Designing a minibinder against a MarR family regulator

A methionine, with its flexible, oily side chain, sits between an alanine and a glycine where a helix of the target gives way to a loop. The target is a MarR family winged helix-turn-helix transcriptional regulator from Phenylobacterium sp., and the design is a 79-residue minibinder.

Target sequence: MSDEPDPYEALGRAIGLAQRRWTALFNEQMAAMGQTNLRWMALSRISEAPEGINQRELARKLGADEPSLARIIAALEAQGLVQRRRAANDRRAKMLQITPAAEAIHQEGVRISRELRAHAFGDLPEADLAAALRVLTHASARLAPRS

Starting binder sequence: MTLEEHRKKRGIDPDKKQNAGVLVGVLLHYARQNPDSGITADHLKRAVAAAKKENGDTGKDARVTYAEVERHLEKVLAQ

The two are predicted to dock like this:
Amino acid sequence: MSDEPDPYEALGRAIGLAQRRWTALFNEQMAAMGQTNLRWMALSRISEAPEGINQRELARKLGADEPSLARIIAALEAQGLVQRRRAANDRRAKMLQITPAAEAIHQEGVRISRELRAHAFGDLPEADLAAALRVLTHASARLAPRS
Amino acid sequence: MTLEEHRKKRGIDPDKKQNAGVLVGVLLHYARQNPDSGITADHLKRAVAAAKKENGDTGKDARVTYAEVERHLEKVLAQ
Repeated sequence: MSDEPDPYEALGRAIGLAQRRWTALFNEQMAAMGQTNLRWMALSRISEAPEGINQRELARKLGADEPSLARIIAALEAQGLVQRRRAANDRRAKMLQITPAAEAIHQEGVRISRELRAHAFGDLPEADLAAALRVLTHASARLAPRS
Repeated sequence: MTLEEHRKKRGIDPDKKQNAGVLVGVLLHYARQNPDSGITADHLKRAVAAAKKENGDTGKDARVTYAEVERHLEKVLAQ
């Protein structure tokens, strides 16, 4: 490792470490419920769309490729947490919706996420959080996949 | 609210095999809304593990019944 860190390299490493540690702690607390971070994220995004969300849009929101997301949706369906319904304005379109069985798992995941945010960021000034958000939002947009 | 009242409110059939992880989520949510129940995450982890072992499937997607988990939870709480 260089004695004088390149700030771009240091930031990239920090993003990776933070994400890995967040995911590990989240997965540990969700394991008894049969969930992983990605399954939870999919469930959470679907729950935010009370009228439903199609799979392509969900993949875009998660930054996931469609084949990988399809496997996650199948697992959530097998768990009874997600169902498909026809869109009101297009009977051929299938929309993803959570089931009543998903509410408890969703709420536990919200609680776990809130606790992790408080642990990781709770003692930081709002200005630092705002700056970090701007940086990560900029980078995520620049790194978005081209269709 | 009692555990039985909570189960009935959610419409859970106590004898139907279902995903063990889903049941843990339901019971954790109950425990947090009902702190006087004395139920902890560790109690639920142990109860579900025992129910899975009783069914011969300890996997992530193992299926158990609410009644099985509740029975083991009662044993764990009595310790």

All structures and binding changes described here are computed, not measured in a laboratory. Each mutant carries replacements in the binder and is compared with the parent sequence, meaning the best design so far.

Mutant 1. Problem: Binder His29, in helix 2, and Lys60, in a loop, have no assignable contacts, because the starting design cannot be placed reliably. Following p.His29Tyr and p.Lys60Trp, how does binding compare? Solution: It is predicted to be worse. The mutant's placement is also uncertain, so contacts offer no explanation. The starting design remains the parent sequence.

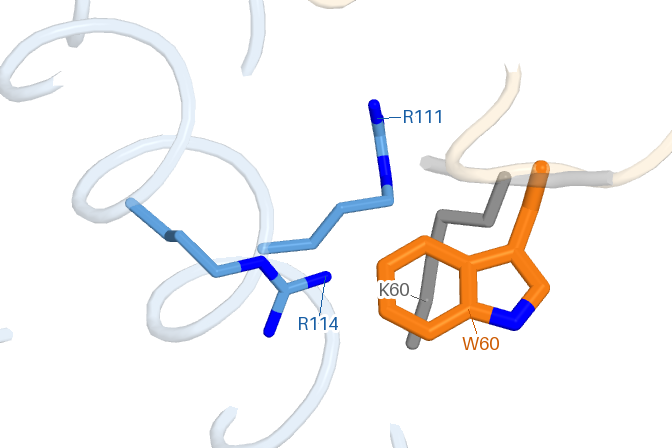
Binder p.Lys60Trp near target Arg111 and Arg114, with the old binder laid onto the new pose (old side chain gray, new orange, target residues blue). In every panel, a dashed line is a polar contact in that particular model; the text counts only contacts that most of the models share.

Mutant 2. Problem: Binder Gln33, in helix 2, likewise has no known partner. How would p.Gln33Glu change engagement with the target? Solution: It greatly strengthens predicted engagement, and this mutant becomes the parent sequence. The binder now has a defined position, yet its newly charged Glu33 makes no consistent target contact, leaving the gain unexplained.

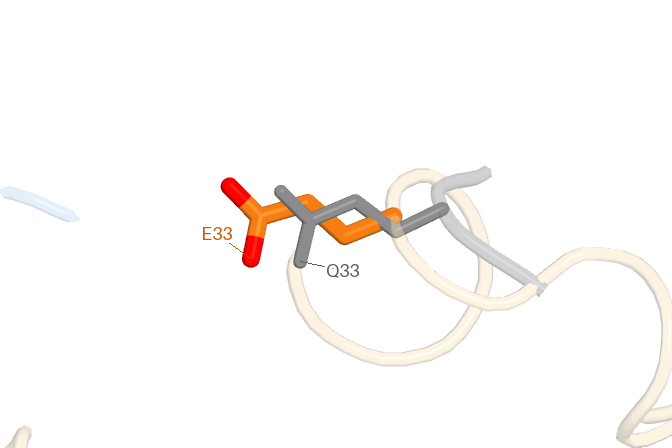
Binder p.Gln33Glu, with no target residue near enough to draw.

Mutant 3. Problem: Binder Val22, in helix 2, nestles against target Gln79, Leu81 and Ile105. Suppose p.Val22Phe were present: would this be a poorer binder? Solution: Yes, a far poorer one in the prediction, with no reliable placement. Both side chains are hydrophobic, so the ring is probably too large for the space. Valine stays.

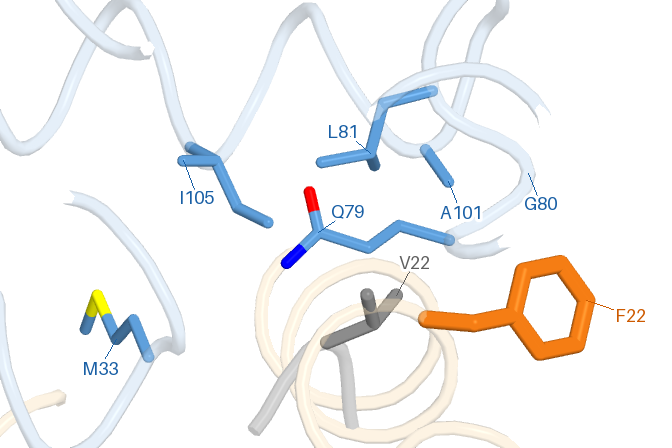
Binder p.Val22Phe among target Met33, Gln79, Leu81 and Ile105.

Mutant 4. Problem: Binder Arg10, in helix 1, hydrogen-bonds to the backbone of target Pro100 and Ala101 and forms a salt bridge with Glu103. Binder loop residue Gln18 grazes target Gln79. In binder helix 2, Leu28 lies against target Met33 and Glu108, while Arg32 pairs with target Glu108 and leans on Arg111. Do p.Arg10Gln, p.Gln18Glu, p.Leu28Asn and p.Arg32Phe reduce binding? Solution: Yes, predicted binding falls sharply, and no dependable pose remains. Losing salt bridges and hydrophobic packing together may be responsible. None is kept.

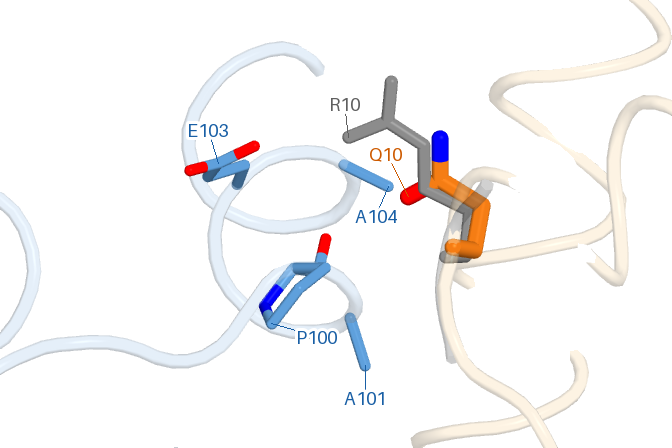
Binder p.Arg10Gln, overlaid on the parent's pose, near target Pro100, Ala101 and Glu103.

Mutant 5. Problem: Binder Arg10 and Gln18 have the contacts just described. In helix 2, binder Gly21 skims target Ala32, Met33 and Gly34, and binder Val24 rests on target Ala32. Following p.Arg10Tyr, p.Gln18Val, p.Gly21Ser and p.Val24Phe, how does binding compare? Solution: It is predicted to be better, and all four enter the parent sequence. Tyr10 lies across target Pro100, Glu103 and Ala104, keeping the backbone bond to Ala101. Binder Ser21 meets target Met33, binder Phe24 covers target Ala32 and Met33, and binder Val18 has no regular partner. Binder Val26 and Leu28 lose their packing against target Ala101 and Glu108, respectively. Broader aromatic surfaces plausibly outweigh the losses, though no replacement is isolated here.

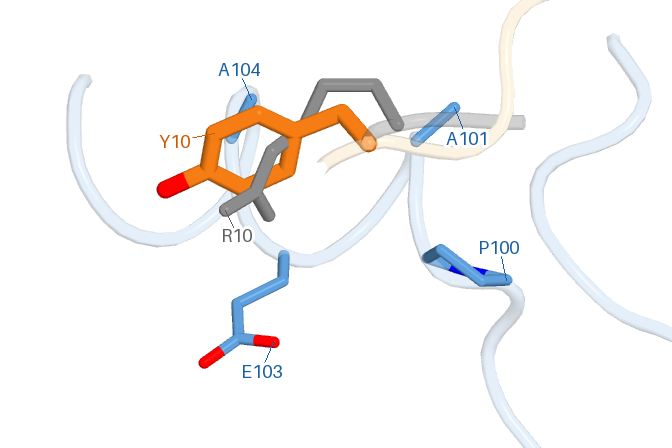
Binder p.Arg10Tyr beside target Pro100, Ala101, Glu103 and Ala104.

Mutant 6. Problem: Binder Tyr10 spans target Pro100, Glu103 and Ala104, and binder Phe24 covers target Ala32 and Met33. How would p.Tyr10Arg and p.Phe24Glu change engagement? Solution: They greatly weaken modelled engagement, leave the pose uncertain and are dropped. Arginine was tolerated earlier, so a charge facing the nonpolar patch is the likelier cause, though unproven.

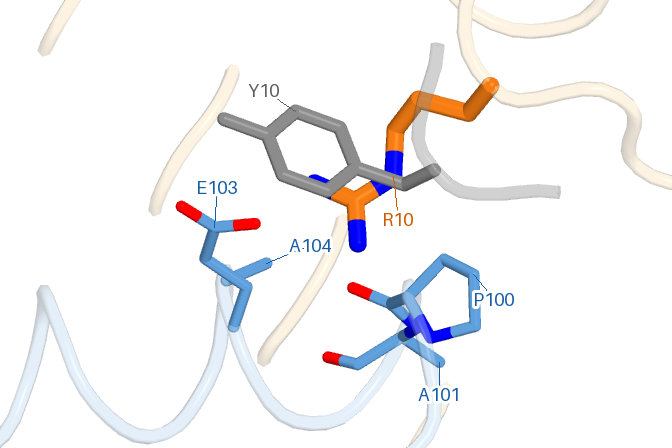
Binder p.Tyr10Arg, overlaid on the parent's pose, near target Pro100, Glu103 and Ala104.

Mutant 7. Problem: Binder Ile12, in a loop, brushes target Ala101, and binder Val26, in helix 2, brushes target Ala101, Ala104 and Ile105. Binder Phe24 covers target Ala32 and Met33, and binder Arg32 leans on target Arg111. Suppose p.Ile12Arg, p.Phe24Ile, p.Val26Thr and p.Arg32Gln were present: would this be a poorer binder? Solution: Yes, it is expected to be far poorer, with no convincing placement. Added polarity and the missing ring could both contribute. The parent sequence stands.

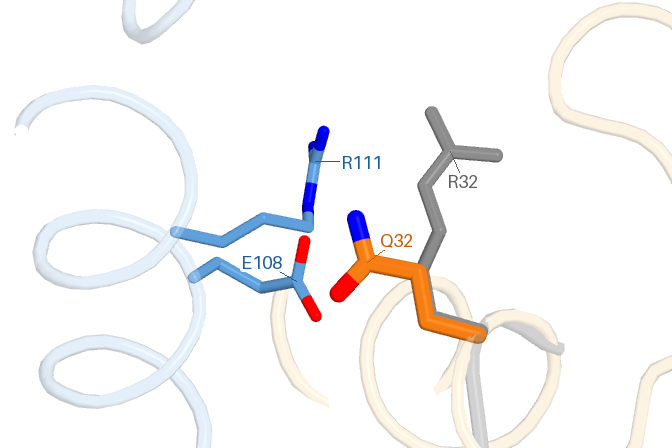
Binder p.Arg32Gln, overlaid on the parent's pose, near target Glu108 and Arg111.

Mutant 8. Problem: Binder Tyr10 and Phe24 cover the patches around target Pro100 and Met33, while binder Asp13, in a loop, and Glu33 lack consistent contacts. Do p.Tyr10Arg, p.Asp13Glu, p.Phe24Tyr and p.Glu33Gln reduce binding? Solution: Yes, computed binding drops steeply, and the pose is unresolved. Undoing mutant 2 may matter, as may altering the aromatic contacts. All four are discarded.

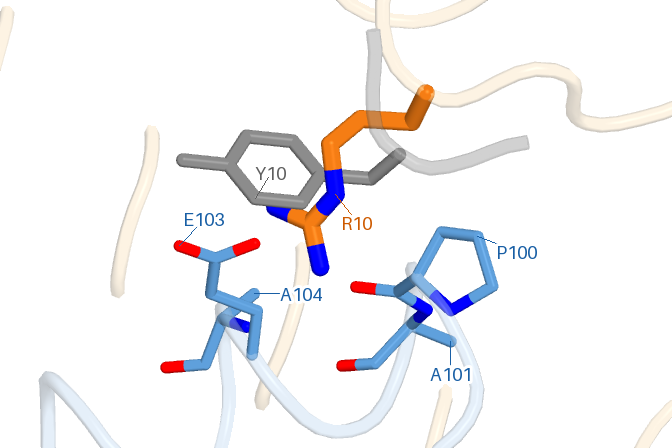
Binder p.Tyr10Arg, superimposed on the parent's pose, beside target Pro100, Ala101 and Glu103.

Mutant 9. Problem: Binder Val26 lightly touches target Ala101, Ala104 and Ile105, and binder Leu28 rests on target Met33. Following p.Val26Met and p.Leu28Trp, how does binding compare? Solution: It is predicted to be far worse, without a trustworthy pose. The larger side chains may hold helix 2 away from the target. Neither is kept.

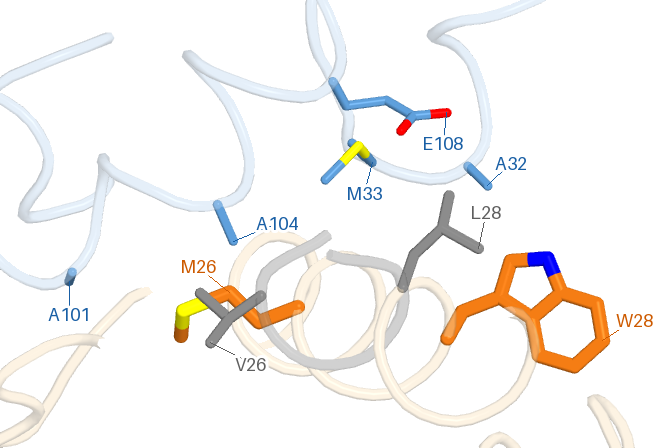
Binder p.Val26Met and p.Leu28Trp near target Met33, Ala101, Ala104 and Glu108.

Mutant 10. Problem: Binder Leu28 again starts against target Met33. How would p.Leu28Glu alone change engagement? Solution: It greatly weakens predicted engagement, and the binder has no clear position. A carboxylate probably suits methionine poorly and may be repelled by nearby target Glu108. Leucine stays.

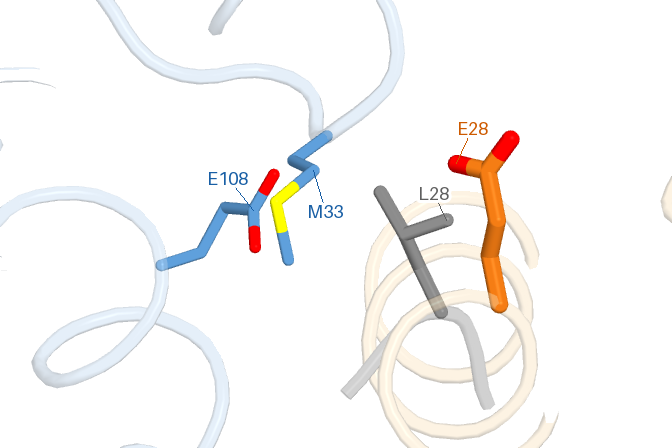
Binder p.Leu28Glu beside target Met33 and Glu108.

Mutant 11. Problem: Along helix 2, binder Val22 meets target Gln79 and Leu81, and binder Phe24 meets target Ala32 and Met33. Binder Gly25 skims target Met33, Ile105 and Glu108, and binder His29 rests on target Ala104 and Glu108. Suppose p.Val22Trp, p.Phe24Met, p.Gly25Val and p.His29Tyr were present: would this be a poorer binder? Solution: Yes, a far poorer one as modelled, with no settled pose. Crowding seems likely, echoing mutant 3, but the effects cannot be separated. The parent sequence stands.

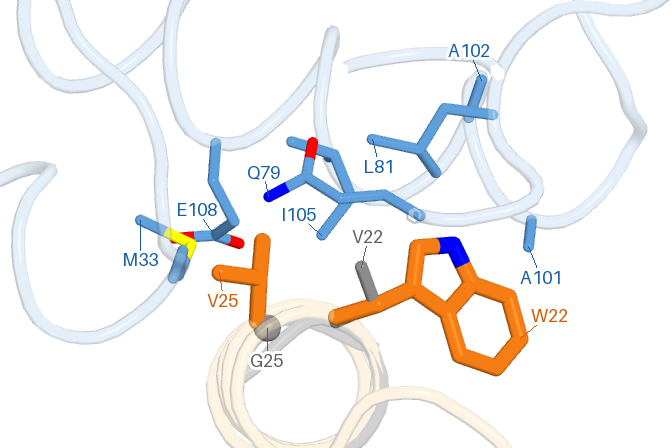
Binder p.Val22Trp and p.Gly25Val, overlaid on the parent's pose, near target Met33, Gln79, Leu81 and Ile105.

Mutant 12. Problem: Binder Tyr10 lies across target Pro100, Glu103 and Ala104 and shares a backbone hydrogen bond with Ala101. Does p.Tyr10Val reduce binding? Solution: Yes, predicted binding falls greatly. The binder shifts, and Val10 only grazes target Pro100. Short, branched valine apparently cannot span a surface that tyrosine, and earlier arginine, could reach. Tyrosine stays.

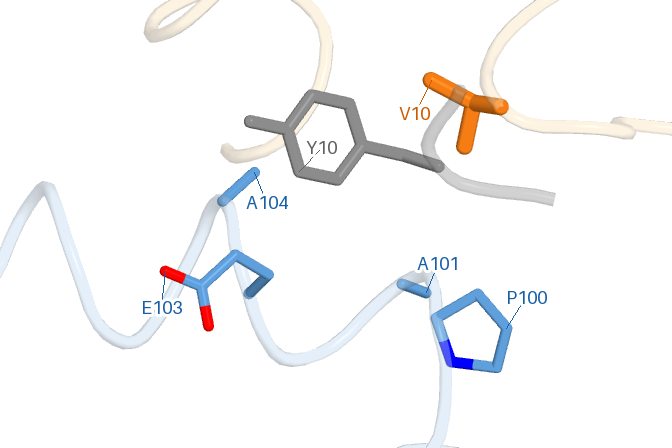
Binder p.Tyr10Val beside target Pro100, Ala101, Glu103 and Ala104.

Mutant 13. Problem: Binder Tyr10 holds those same contacts, and binder Val26 brushes target Ala101, Ala104 and Ile105. Following p.Tyr10Leu and p.Val26Trp, how does binding compare? Solution: It is computed to be far worse, with placement in doubt. Leucine may lack the reach, tryptophan may crowd the interface, or both. Neither is kept.

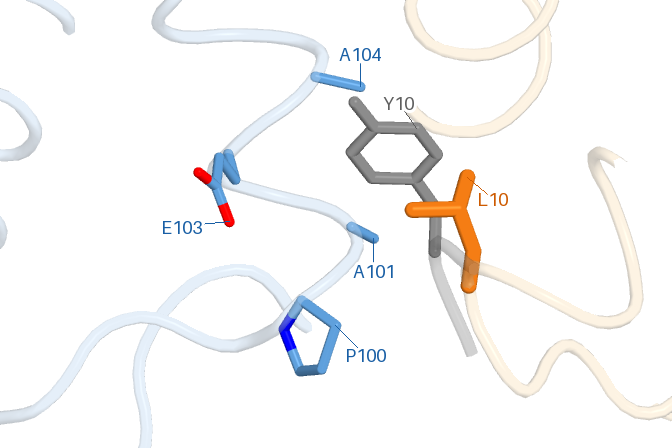
Binder p.Tyr10Leu, overlaid on the parent's pose, near target Pro100, Glu103 and Ala104.

Mutant 14. Problem: Binder Leu3, in helix 1, has no regular target partner, and binder Arg32 leans on target Arg111, another positive residue. How would p.Leu3Lys and p.Arg32Asn change engagement? Solution: They strengthen predicted engagement, and both join the parent sequence. Asn32 hydrogen-bonds to target Glu108 and still rests against Arg111, while binder Lys3 makes no lasting contact. Trading charge repulsion for a hydrogen bond is a plausible reason, although neither replacement is tested alone.

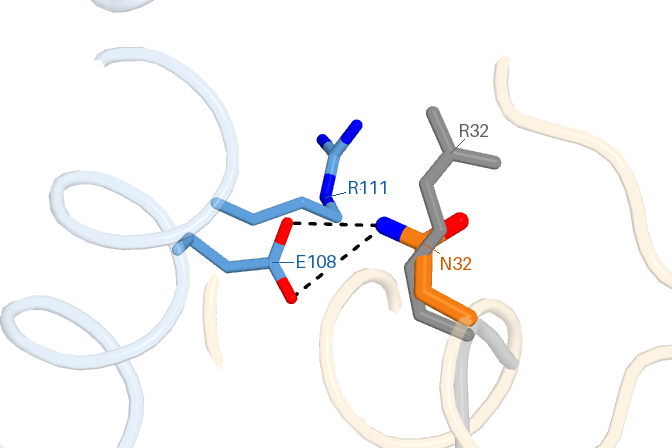
Binder p.Arg32Asn beside target Glu108 and Arg111.

Mutant 15. Problem: Binder Phe24 covers target Ala32 and Met33. Suppose p.Phe24Met were present: would this be a poorer binder? Solution: Yes, it is predicted to be poorer. Met24 keeps target Ala32 but loses Met33. Binder Tyr10 gains a hydrogen bond to target Gln107, and binder Val22 gains packing against target Ile105, but these apparently cannot make up for the broad ring. Phenylalanine stays.

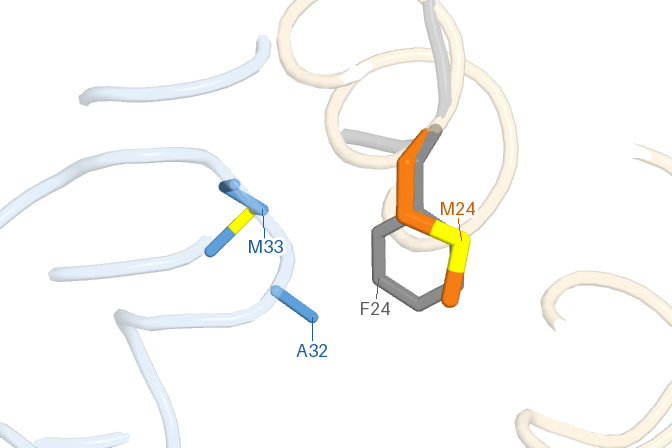
Binder p.Phe24Met beside target Ala32 and Met33.

Mutant 16. Problem: Binder His29 sits against target Ala104, Gln107 and Glu108. Does p.His29Val reduce binding? Solution: Yes, modelled binding drops sharply. Val29 retains only target Ala104. Binder Val22, Leu28 and Asn32 lose their packing with target Gln79, Met33 and Arg111, respectively, although binder Ser21 gains a hydrogen bond to the backbone of target Ala32. Histidine's polar ring probably helps seat the whole helix, and it stays.

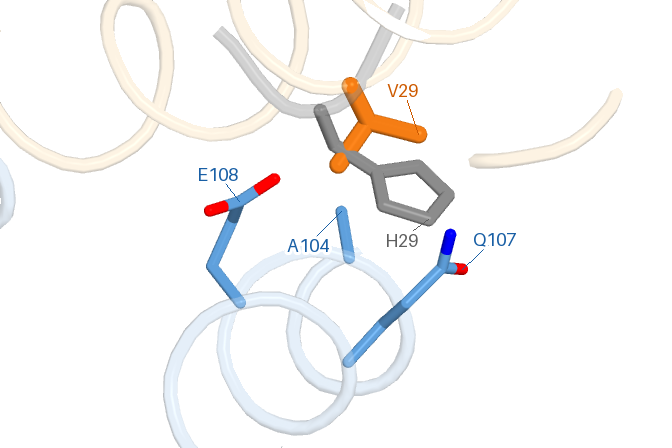
Binder p.His29Val beside target Ala104, Gln107 and Glu108.

Mutant 17. Problem: Binder Ile12 grazes target Ala101, binder Ser21 and Leu28 touch target Met33, and binder Val22 meets target Gln79 and Leu81. Following p.Ile12Val, p.Ser21Met, p.Val22Asp and p.Leu28Glu, how does binding compare? Solution: It is predicted to be far worse, with no dependable pose. Acids at largely hydrophobic contacts are a likely cause, since p.Leu28Glu is damaging alone in mutant 10. None is kept.

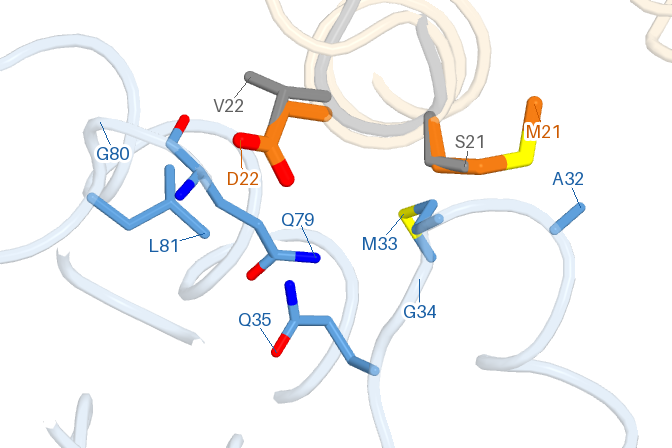
Binder p.Val22Asp and p.Ser21Met, overlaid on the parent's pose, near target Met33, Gln79 and Leu81.

Mutant 18. Problem: Binder Tyr10 covers the patch around target Pro100, binder Phe24 and Leu28 share target Met33, and binder His29 meets target Ala104, Gln107 and Glu108. How would p.Tyr10Met, p.Phe24Tyr, p.Leu28Ile and p.His29Val change engagement? Solution: They greatly weaken computed engagement and leave the pose uncertain. Given mutant 16, p.His29Val could suffice, though the others may contribute. The parent sequence stands.

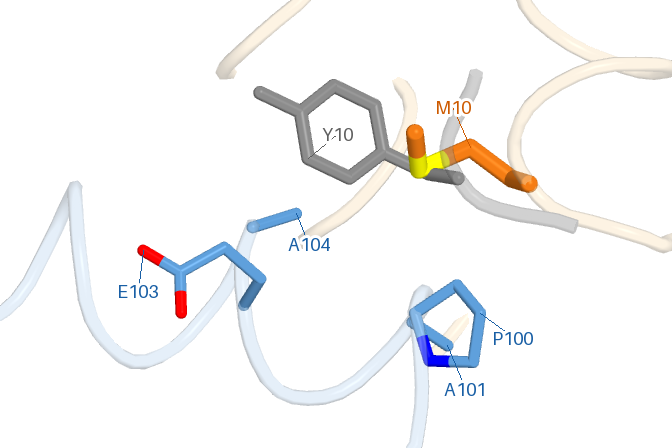
Binder p.Tyr10Met beside target Pro100, Ala101, Glu103 and Ala104.

The best design overall is mutant 14, which has a confidently modelled interface and is predicted to bind far better than the start. It carries p.Leu3Lys, p.Arg10Tyr, p.Gln18Val, p.Gly21Ser, p.Val24Phe, p.Arg32Asn and p.Gln33Glu.

Final binder sequence: MTKEEHRKKYGIDPDKKVNASVLFGVLLHYANENPDSGITADHLKRAVAAAKKENGDTGKDARVTYAEVERHLEKVLAQ

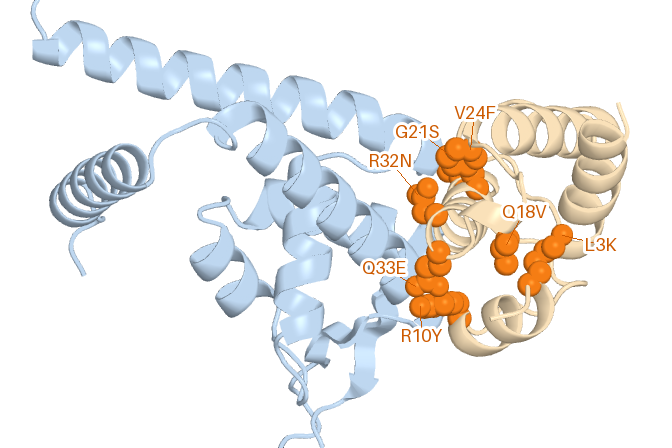
The whole final complex, with the target pale blue, the binder pale orange and side chains that differ from the start as orange spheres.

Against this target, the predictions favor a binder helix that surrounds target Met33 with a small Ser21, an aromatic Phe24 and an aliphatic Leu28. Nearby, compact binder Val22 fits against target Gln79 and Leu81, with binder loop residue Asn19 also meeting that glutamine.

Along the target helix from Pro100 to Arg111, they favor binder Tyr10 for broad packing, His29 for a polar ring, and, less certainly, a neutral hydrogen-bonding Asn32 between the target's opposite charges. They also favor binder Glu33, for reasons the contacts do not reveal.

The predictions argue against a bulky ring at binder position 22, an acid at 28, short valine at 10 or 29, and giving up phenylalanine at 24. Extra bulk at 25 or 26 and acids at 22 or 24 also look unfavorable, though that evidence comes only from combined replacements.